# Mutating a minibinder against a Xanthomonadales host attachment protein

The target is a host attachment protein from Xanthomonadales.

Target sequence: MAEVWILVADRARARLFSLGPGAPRLIEIGDFVNPGARIPGHELEHAPPPRVHDRFGAGRHAIEAHTPPREKAALQFAAMLGAHLKHAHDEQRYRDLVLIAPPRFLGALNAALGARLGETVLMRVPKNLTRNPANEIREALPRRLFKRGAVATG

Starting binder sequence: SDEGLEELKEEVSYYMKNIKEYAPNDPNYDKALKLAKKIAKAVKKGDKDKALKNAEKFAEVFSKMKDKEGNPLFEPSKYMKKDFKEILAED

Folding the sequences together gives this model.
Amino acid sequence: MAEVWILVADRARARLFSLGPGAPRLIEIGDFVNPGARIPGHELEHAPPPRVHDRFGAGRHAIEAHTPPREKAALQFAAMLGAHLKHAHDEQRYRDLVLIAPPRFLGALNAALGARLGETVLMRVPKNLTRNPANEIREALPRRLFKRGAVATG
Amino acid sequence: SDEGLEELKEEVSYYMKNIKEYAPNDPNYDKALKLAKKIAKAVKKGDKDKALKNAEKFAEVFSKMKDKEGNPLFEPSKYMKKDFKEILAED
Repeated sequence: MAEVWILVADRARARLFSLGPGAPRLIEIGDFVNPGARIPGHELEHAPPPRVHDRFGAGRHAIEAHTPPREKAALQFAAMLGAHLKHAHDEQRYRDLVLIAPPRFLGALNAALGARLGETVLMRVPKNLTRNPANEIREALPRRLFKRGAVATG
Repeated sequence: SDEGLEELKEEVSYYMKNIKEYAPNDPNYDKALKLAKKIAKAVKKGDKDKALKNAEKFAEVFSKMKDKEGNPLFEPSKYMKKDFKEILAED
């Protein structure tokens, strides 16, 4: 069981890391991509020839046309991430959570987690570090976090 | 010991860096900054009790602070207080 999970996310991508007892570094345990997160508008329709998501469920897209697509995609991604974290917490796969995301998406994550799971959040870092290597993500966190698992190290 | 006090100072500096970058207009900004300075002064004097007392106050102030989008900078504050106590107790 890892003591801490660290979610590094924006509206387009999320990377999940664990920090277990005695672990001096982040271990990447998940990678999530939001297929609906495009630059403003419906840029997926202008992507490479198979636009499977747009053709799949075309009738549903007509029903959902009144919802801003970019905002809906970001909220749906946050909800998916929240559901994953809730399921993992219910299975006791982690105790505490760290969120690293740009401020607006951090708000979507907070809403998706709700009050109960929000109580597990040790730290929120309002930065977009989704493209950074793990050592740079580590440097954005307090050094003391990486000493928590070591007993009698000093 | 001096190692624990220096580590406490560095930890508080990390939180103050986040305040300066993400919550510069929060009404608690000046109070947080003043507390961070008192902690640094207590560390320089080797005064563990005063350093811890002000660090706990800093954690309380920090827990109320929010970024420009209304998100808490750090929640819950219990990690900060426990961490500060452990840093100084490990000396």

No experiment stands behind the structures or binding outcomes described here; all are computed predictions.

## 1. Y14W, Y22F, E75R and D83E

Binder Y14 and Y22 sit in helix 1, E75 in a loop and D83 in helix 4. Their contacts are unknown, because the starting binder cannot be placed reliably on the target. Predicted affinity following these mutations turns out higher, and this variant becomes the baseline.

W14 rests against target M123, V125, L141 and P142, and F22 against target P126 and K127. R75 forms a salt bridge with target D96, hydrogen-bonds to the target backbone at E119 and V121, and lies against V121 and L122. E83 pairs with target R144. The broad tryptophan ring plausibly suits its nonpolar patch, but the four mutations share the credit.

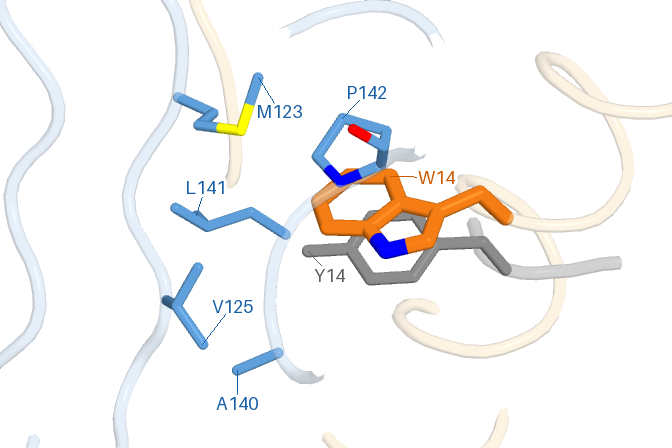
Y14W, with the old side chain in gray, the new one in orange, and target M123, V125, A140, L141 and P142 in blue. Here and below, any dashes link polar atoms that lie close in one sampled model; the text follows the consensus of the predictions, so the two can differ.

## 2. D67M and L73R

In the binder's loop, D67 grazes target P103, L106 and P126. L73 leans on target P126 and shares a backbone hydrogen bond with target R124. In this variant, the modelled interaction is greatly weakened, so the baseline stays.

The binder no longer has a dependable placement. Arginine may be a poor substitute for leucine beside a nonpolar proline ring, although D67M could also be responsible.

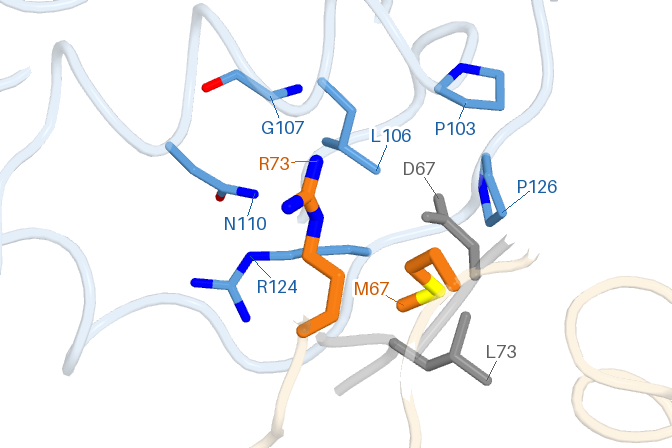
L73R and D67M overlaid on the baseline complex, near target P103, L106, R124 and P126.

## 3. E11L, M16E and N18Q

All three positions are in binder helix 1. E11 lies against target R144, M16 has no lasting contact, and N18 brushes target V125. There is reason to expect that these mutations make binding much stronger, and all three are carried forward.

L11 now meets target P142, while E16 makes no lasting contact and Q18 only skims target V125 and A140. Binder E7 gains a salt bridge with target K147, and R75 loses its hydrogen bond to target V121. Leucine may extend the nonpolar surface around W14, though its contribution is not isolated.

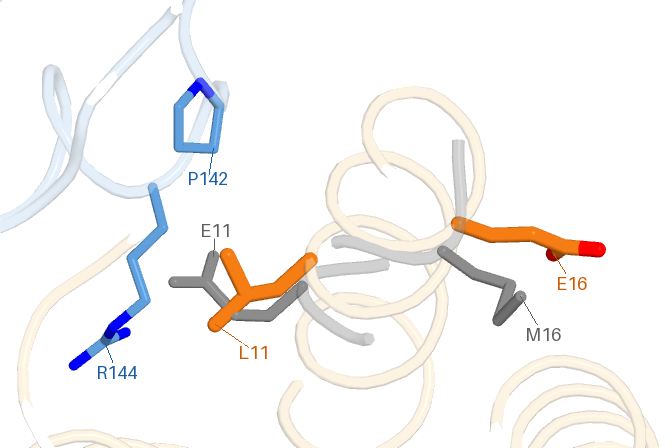
E11L and M16E, shown with target P142 and R144.

## 4. W14Y, N71D and L73N

Binder W14 covers the target patch around M123 and L141 and hydrogen-bonds to the backbone of target A140. In the loop, N71 touches target L106 and hydrogen-bonds to target N110 and the backbone of P103 and G107, while L73 holds target R124 and P126. The predicted outcome is a large loss of affinity, and the mutations are dropped.

No reliable complex emerges. A smaller ring at 14, the loss of an amide hydrogen-bond donor at 71 and a polar group at 73 could each contribute.

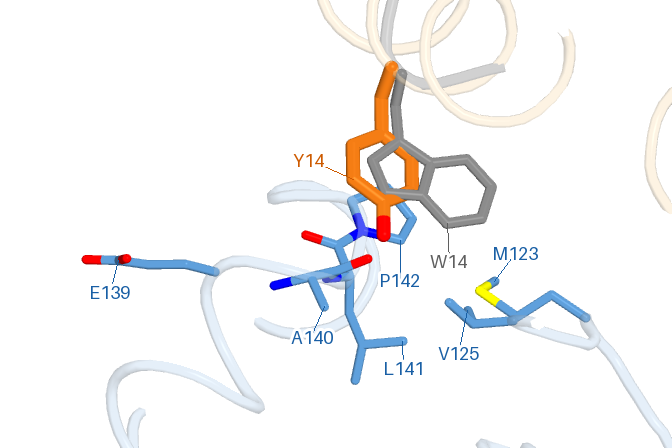
W14Y overlaid on the baseline complex, among target M123, V125, A140, L141 and P142.

## 5. M80L and E90M

Binder M80, in helix 4, has no persistent target contact. E90, in the terminal loop, forms a salt bridge with target R144. If you make both mutations, predicted binding goes up, and this becomes the baseline.

L80 still has no regular partner on the target, and M90 only grazes target R144. The contacts do not explain the gain, which comes despite a lost salt bridge.

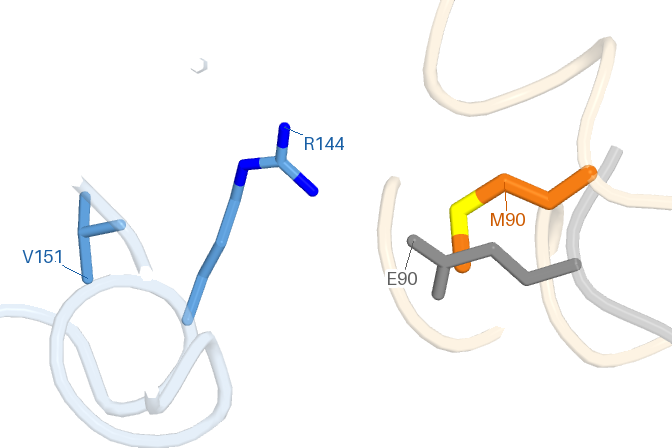
E90M beside target R144 and V151.

## 6. D67Q, K68V and R75Y

In the binder's loop, D67 rests on target P126 and K68 on target P103. R75 hydrogen-bonds to the backbone of target E119 and lies along target L122. Under this variant, the interaction is predicted to be strongly disfavoured, so the baseline holds.

Q67 shifts to target P103, V68 disengages, and Y75 meets target R124. Binder F22 also loses target V125, and N71 loses target L106 and N110. This suggests that the loop seats differently, with no single mutation identifiable as the cause.

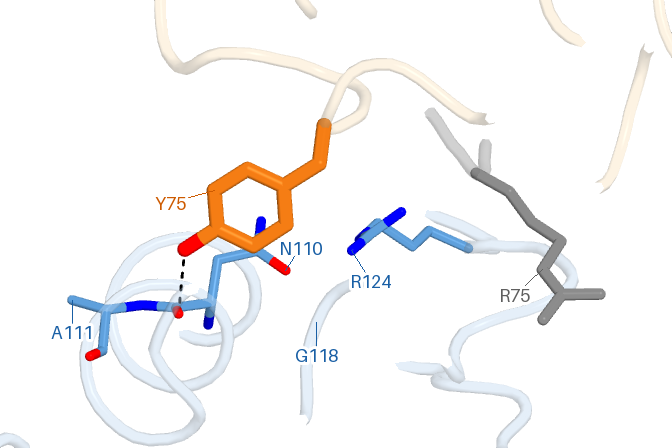
R75Y near target N110, A111, G118 and R124, with the earlier binder overlaid on the variant.

## 7. L73D

Binder L73 supplies the loop's backbone hydrogen bond to target R124 and a contact with target P126. Computed affinity following L73D turns out much lower, and leucine is retained.

D73 merely brushes target R124, while binder D67 and K68 lose target P126 and P103. Aspartate is short and costly to remove from water, so it probably sits poorly against the proline. A side-chain change can evidently disturb even a bond made by the backbone.

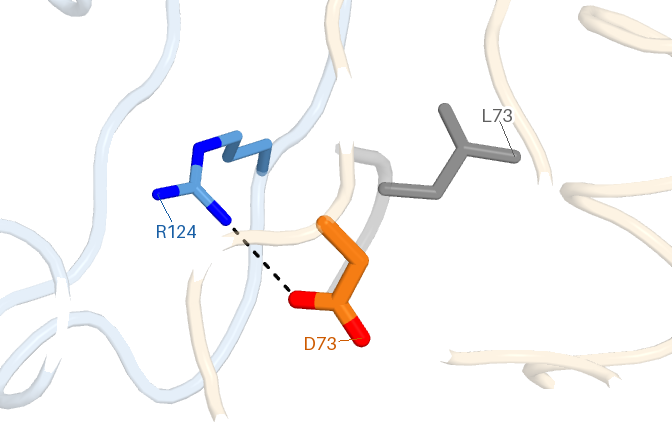
L73D beside target R124, with the earlier binder overlaid on the variant.

## 8. P72A and R75V

Binder loop residue P72 lightly touches target N110 and R124, while R75 engages target E119 and L122. In this variant, the predicted interaction is weakened, and neither mutation is kept.

A72 makes the same light contacts. V75 nestles against target L122 and M123 without the hydrogen bond. Binder Y79 gains a hydrogen bond to the backbone of target E119, and E86 a salt bridge with target R144. However, binder E21, F22 and D67 lose contacts with target K127, V125 and P126, respectively. The gains apparently fail to cover the losses.

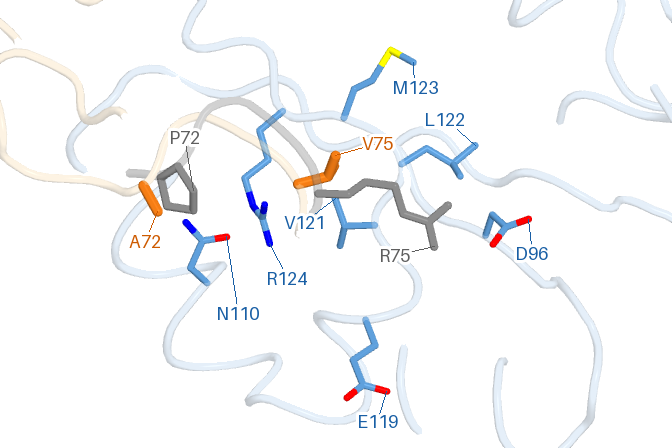
R75V and P72A, with target N110, E119, L122, M123 and R124.

## 9. F22L and P72I

F22, in binder helix 1, spans target V125, P126 and K127, while loop residue P72 skims target N110 and R124. There is reason to expect that this pair makes binding much weaker, so the baseline is unchanged.

L22 reaches only target P126, and I72 just grazes target R124. Binder D67 and K68 lose their proline contacts, and Y79 loses a hydrogen bond to target E119. Leucine probably cannot cover the surface that a flat aromatic ring does, though removing P72 may also loosen the loop.

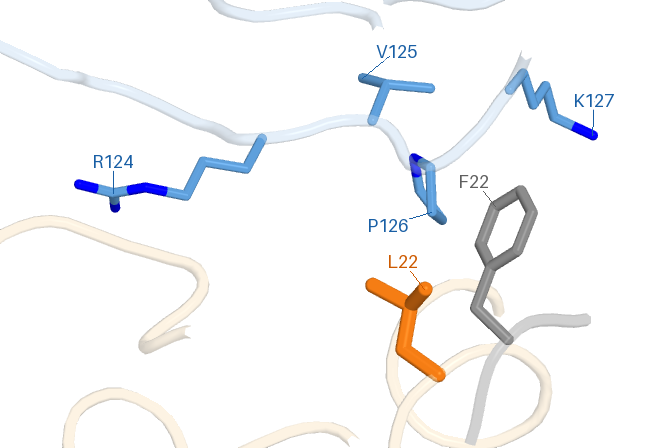
F22L beside target R124, V125, P126 and K127.

## 10. E10F

E10, in binder helix 1, makes only glancing contact with target R143 and K147. If you make E10F, modelled binding goes up, and the mutation joins the baseline.

F10 lies against target R143. Binder E7 trades a salt bridge with target R144 for one with R143, and also settles against target K147. An aromatic ring can pack along arginine's hydrocarbon stem or its flat charged end, which may explain why it serves better here than a poorly engaged negative charge.

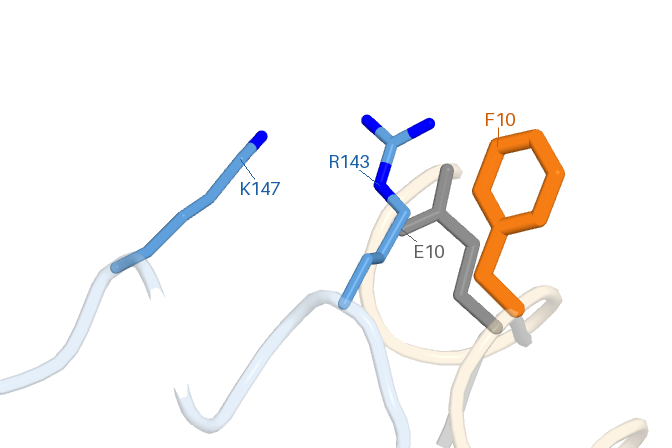
E10F with target R143 and K147.

## 11. N71L, L73F and F74Y

In the binder's loop, N71 hydrogen-bonds to target P103, G107 and N110, L73 holds target R124 and P126, and F74 brushes target R124. Under this variant, the interaction is expected to be heavily disfavoured, and all three mutations are discarded.

L71 touches target L106, G107 and N110 but makes no hydrogen bonds. F73 preserves leucine's contacts, and Y74 meets target L122 and M123. Binder R75 gains a salt bridge with target D96, while F22 and D67 lose target V125 and P126. The missing hydrogen bonds are one possible cause, but the bulkier loop may also fit less well.

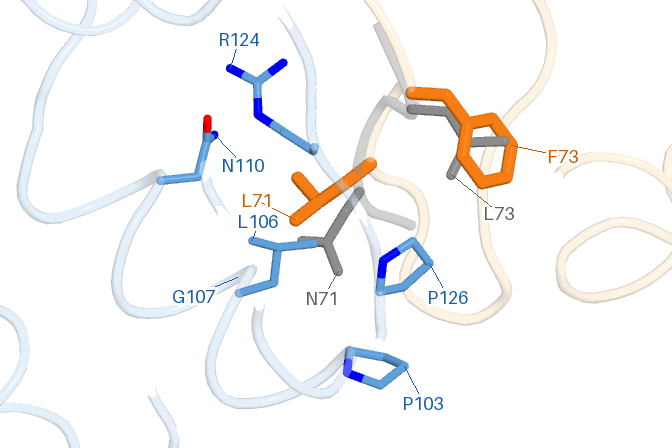
N71L and L73F among target P103, L106, G107, N110, R124 and P126.

## 12. Q18G and E69R

Q18, in binder helix 1, grazes target V125 and A140, and loop residue E69 lies against target P103 and R104. Predicted affinity following these mutations turns out far lower, so neither is adopted.

The variant cannot be positioned with any certainty. Glycine may destabilize the helix between binder W14 and F22, and arginine may be repelled by target R104.

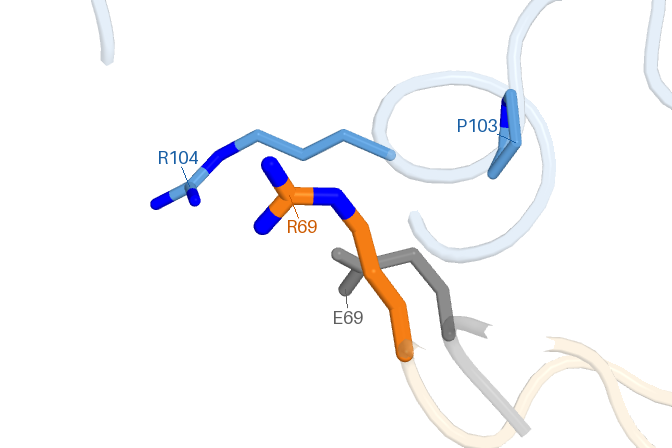
E69R with target P103 and R104.

## 13. R75Y

This mutation from variant 6 now appears alone. Binder R75 hydrogen-bonds to the backbone of target E119 and rests along target V121 and L122. In the R75Y variant, the computed interaction is greatly weakened, and arginine stays.

Y75 only skims target G118, V121 and R124. Binder L11 gains contact with target R144 and E83 a salt bridge with target R148, but F22, D67 and K68 all lose contacts. A rigid ring probably cannot reproduce the way arginine stretches along the surface to donate hydrogen bonds to backbone carbonyls.

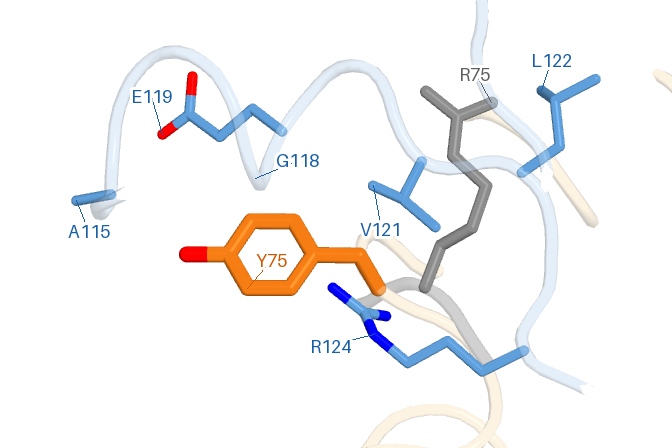
R75Y near target G118, E119, V121, L122 and R124.

## 14. E69D

Binder E69 rests on target P103 and R104; aspartate keeps its charge but is one carbon shorter. There is reason to expect that E69D makes binding much weaker, and the baseline stands.

D69 still touches target P103 and hydrogen-bonds to the backbone of target R104. Binder E83 gains a salt bridge with target R148, but D67 and K68 lose target P126 and P103. The shorter side chain may draw the loop into a position that suits its neighbours less well.

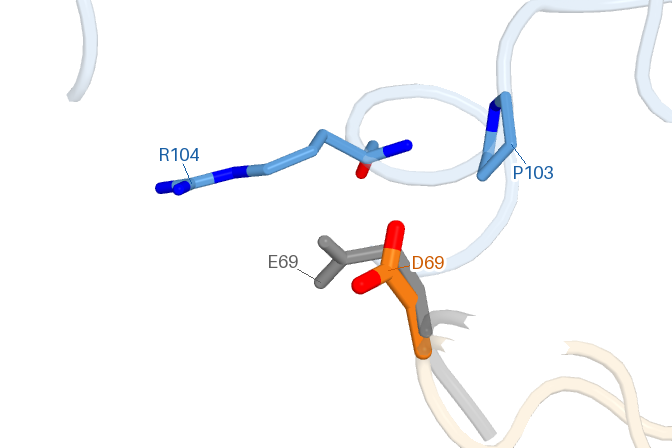
E69D beside target P103 and R104.

## 15. E69K

The same binder glutamate, next to target P103 and R104, now has its charge reversed. The predicted outcome is a loss of affinity, so E69 remains.

K69 keeps contact with target P103 but brings a positive charge near target R104. Binder P72 gains contact with target R124, and R75 a salt bridge with target D96. Repulsion is a likely cost. Yet lysine fares less badly than aspartate, suggesting that length matters here as well as charge.

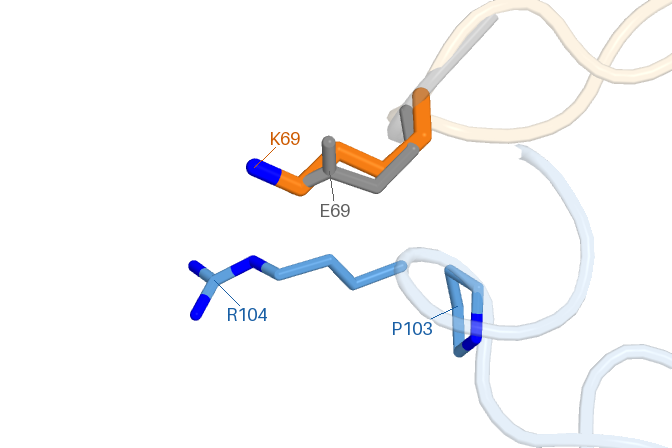
E69K next to target P103 and R104.

## 16. F62L

F62, in binder helix 3, has no sustained contact with the target. If you make F62L, predicted binding goes up, and this variant becomes the baseline.

L62 likewise stays off the interface. Binder E6 gains a salt bridge with target R143, while N71 loses its contact with target L106 and its hydrogen bonds to target G107 and N110. Repacking within the binder is possible, but the contacts offer no clear explanation.

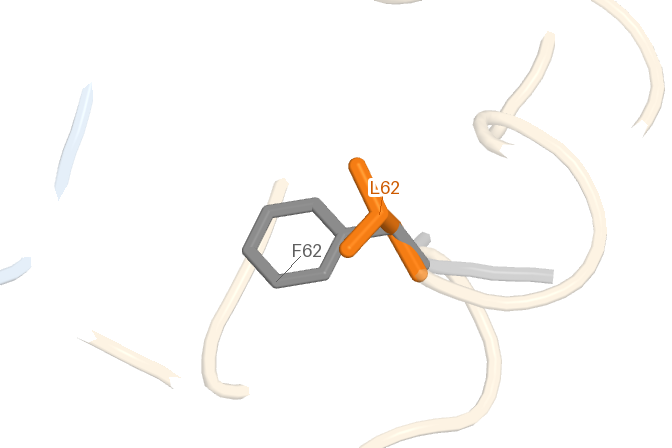
F62L, with no target residue close enough to be drawn.

## 17. F22K, N71T, R75H and E83K

Binder F22 covers target V125 to K127. In the loop, N71 hydrogen-bonds to the target backbone at P103, and R75 does so at E119 and V121. In helix 4, E83 pairs with target R144. Under this variant, the interaction is predicted to be strongly disfavoured, and the mutations are set aside.

The binder has no trustworthy position on the target. Losing the aromatic ring, shortening the reach at 75 and placing lysine near target R144 are all plausible causes that cannot be separated.

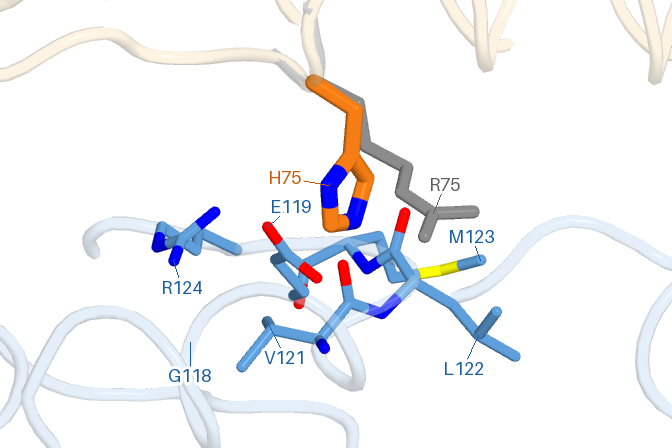
R75H overlaid on the baseline complex, near target E119, V121, L122 and R124.

## The final design and what this target wants

Variant 16 is the best overall, with a confidently modelled interface and much stronger predicted binding than the start. It carries E10F, E11L, Y14W, M16E, N18Q, Y22F, F62L, E75R, M80L, D83E and E90M.

Final binder sequence: SDEGLEELKFLVSWYEKQIKEFAPNDPNYDKALKLAKKIAKAVKKGDKDKALKNAEKFAEVLSKMKDKEGNPLFRPSKYLKKEFKEILAMD

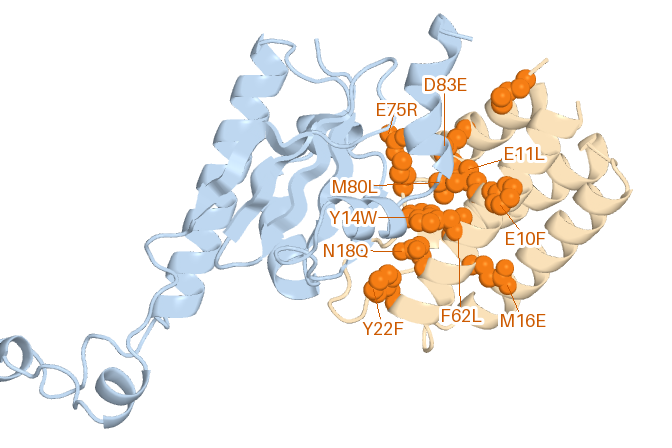
The whole final complex, with the target in pale blue, the binder in pale orange, and side chains that differ from the start as orange spheres.

The predictions favour large nonpolar side chains along binder helix 1: W14 on target M123, L141 and P142, F22 across target V125 to K127, L11 on target P142, and F10 on target R143. Of these, only F10 is tested alone. Around them, glutamates meet the target's positive charges, with binder E6 and E7 at target R143, E7 also at K147, E21 at K127 and E83 at R144.

In the binder's loop, the predictions favour glutamate's length and charge at 69, leucine at 73 against target P126, and arginine at 75 reaching the target backbone at E119 and V121. Single mutations support each choice. Binder D67 and K68 rest on target P126 and P103, contacts often lost when predicted binding falls. N71 keeps a hydrogen bond to target P103, though its others appear dispensable.

The predictions argue against a shorter or positive side chain at 69, aspartate at 73 and tyrosine at 75. Combined mutations also caution, less firmly, against shrinking W14 or replacing F22 or N71. Finally, they favour F62L and the M80L and E90M pair for reasons the contacts leave open, so positions with little or no target contact also deserve attention.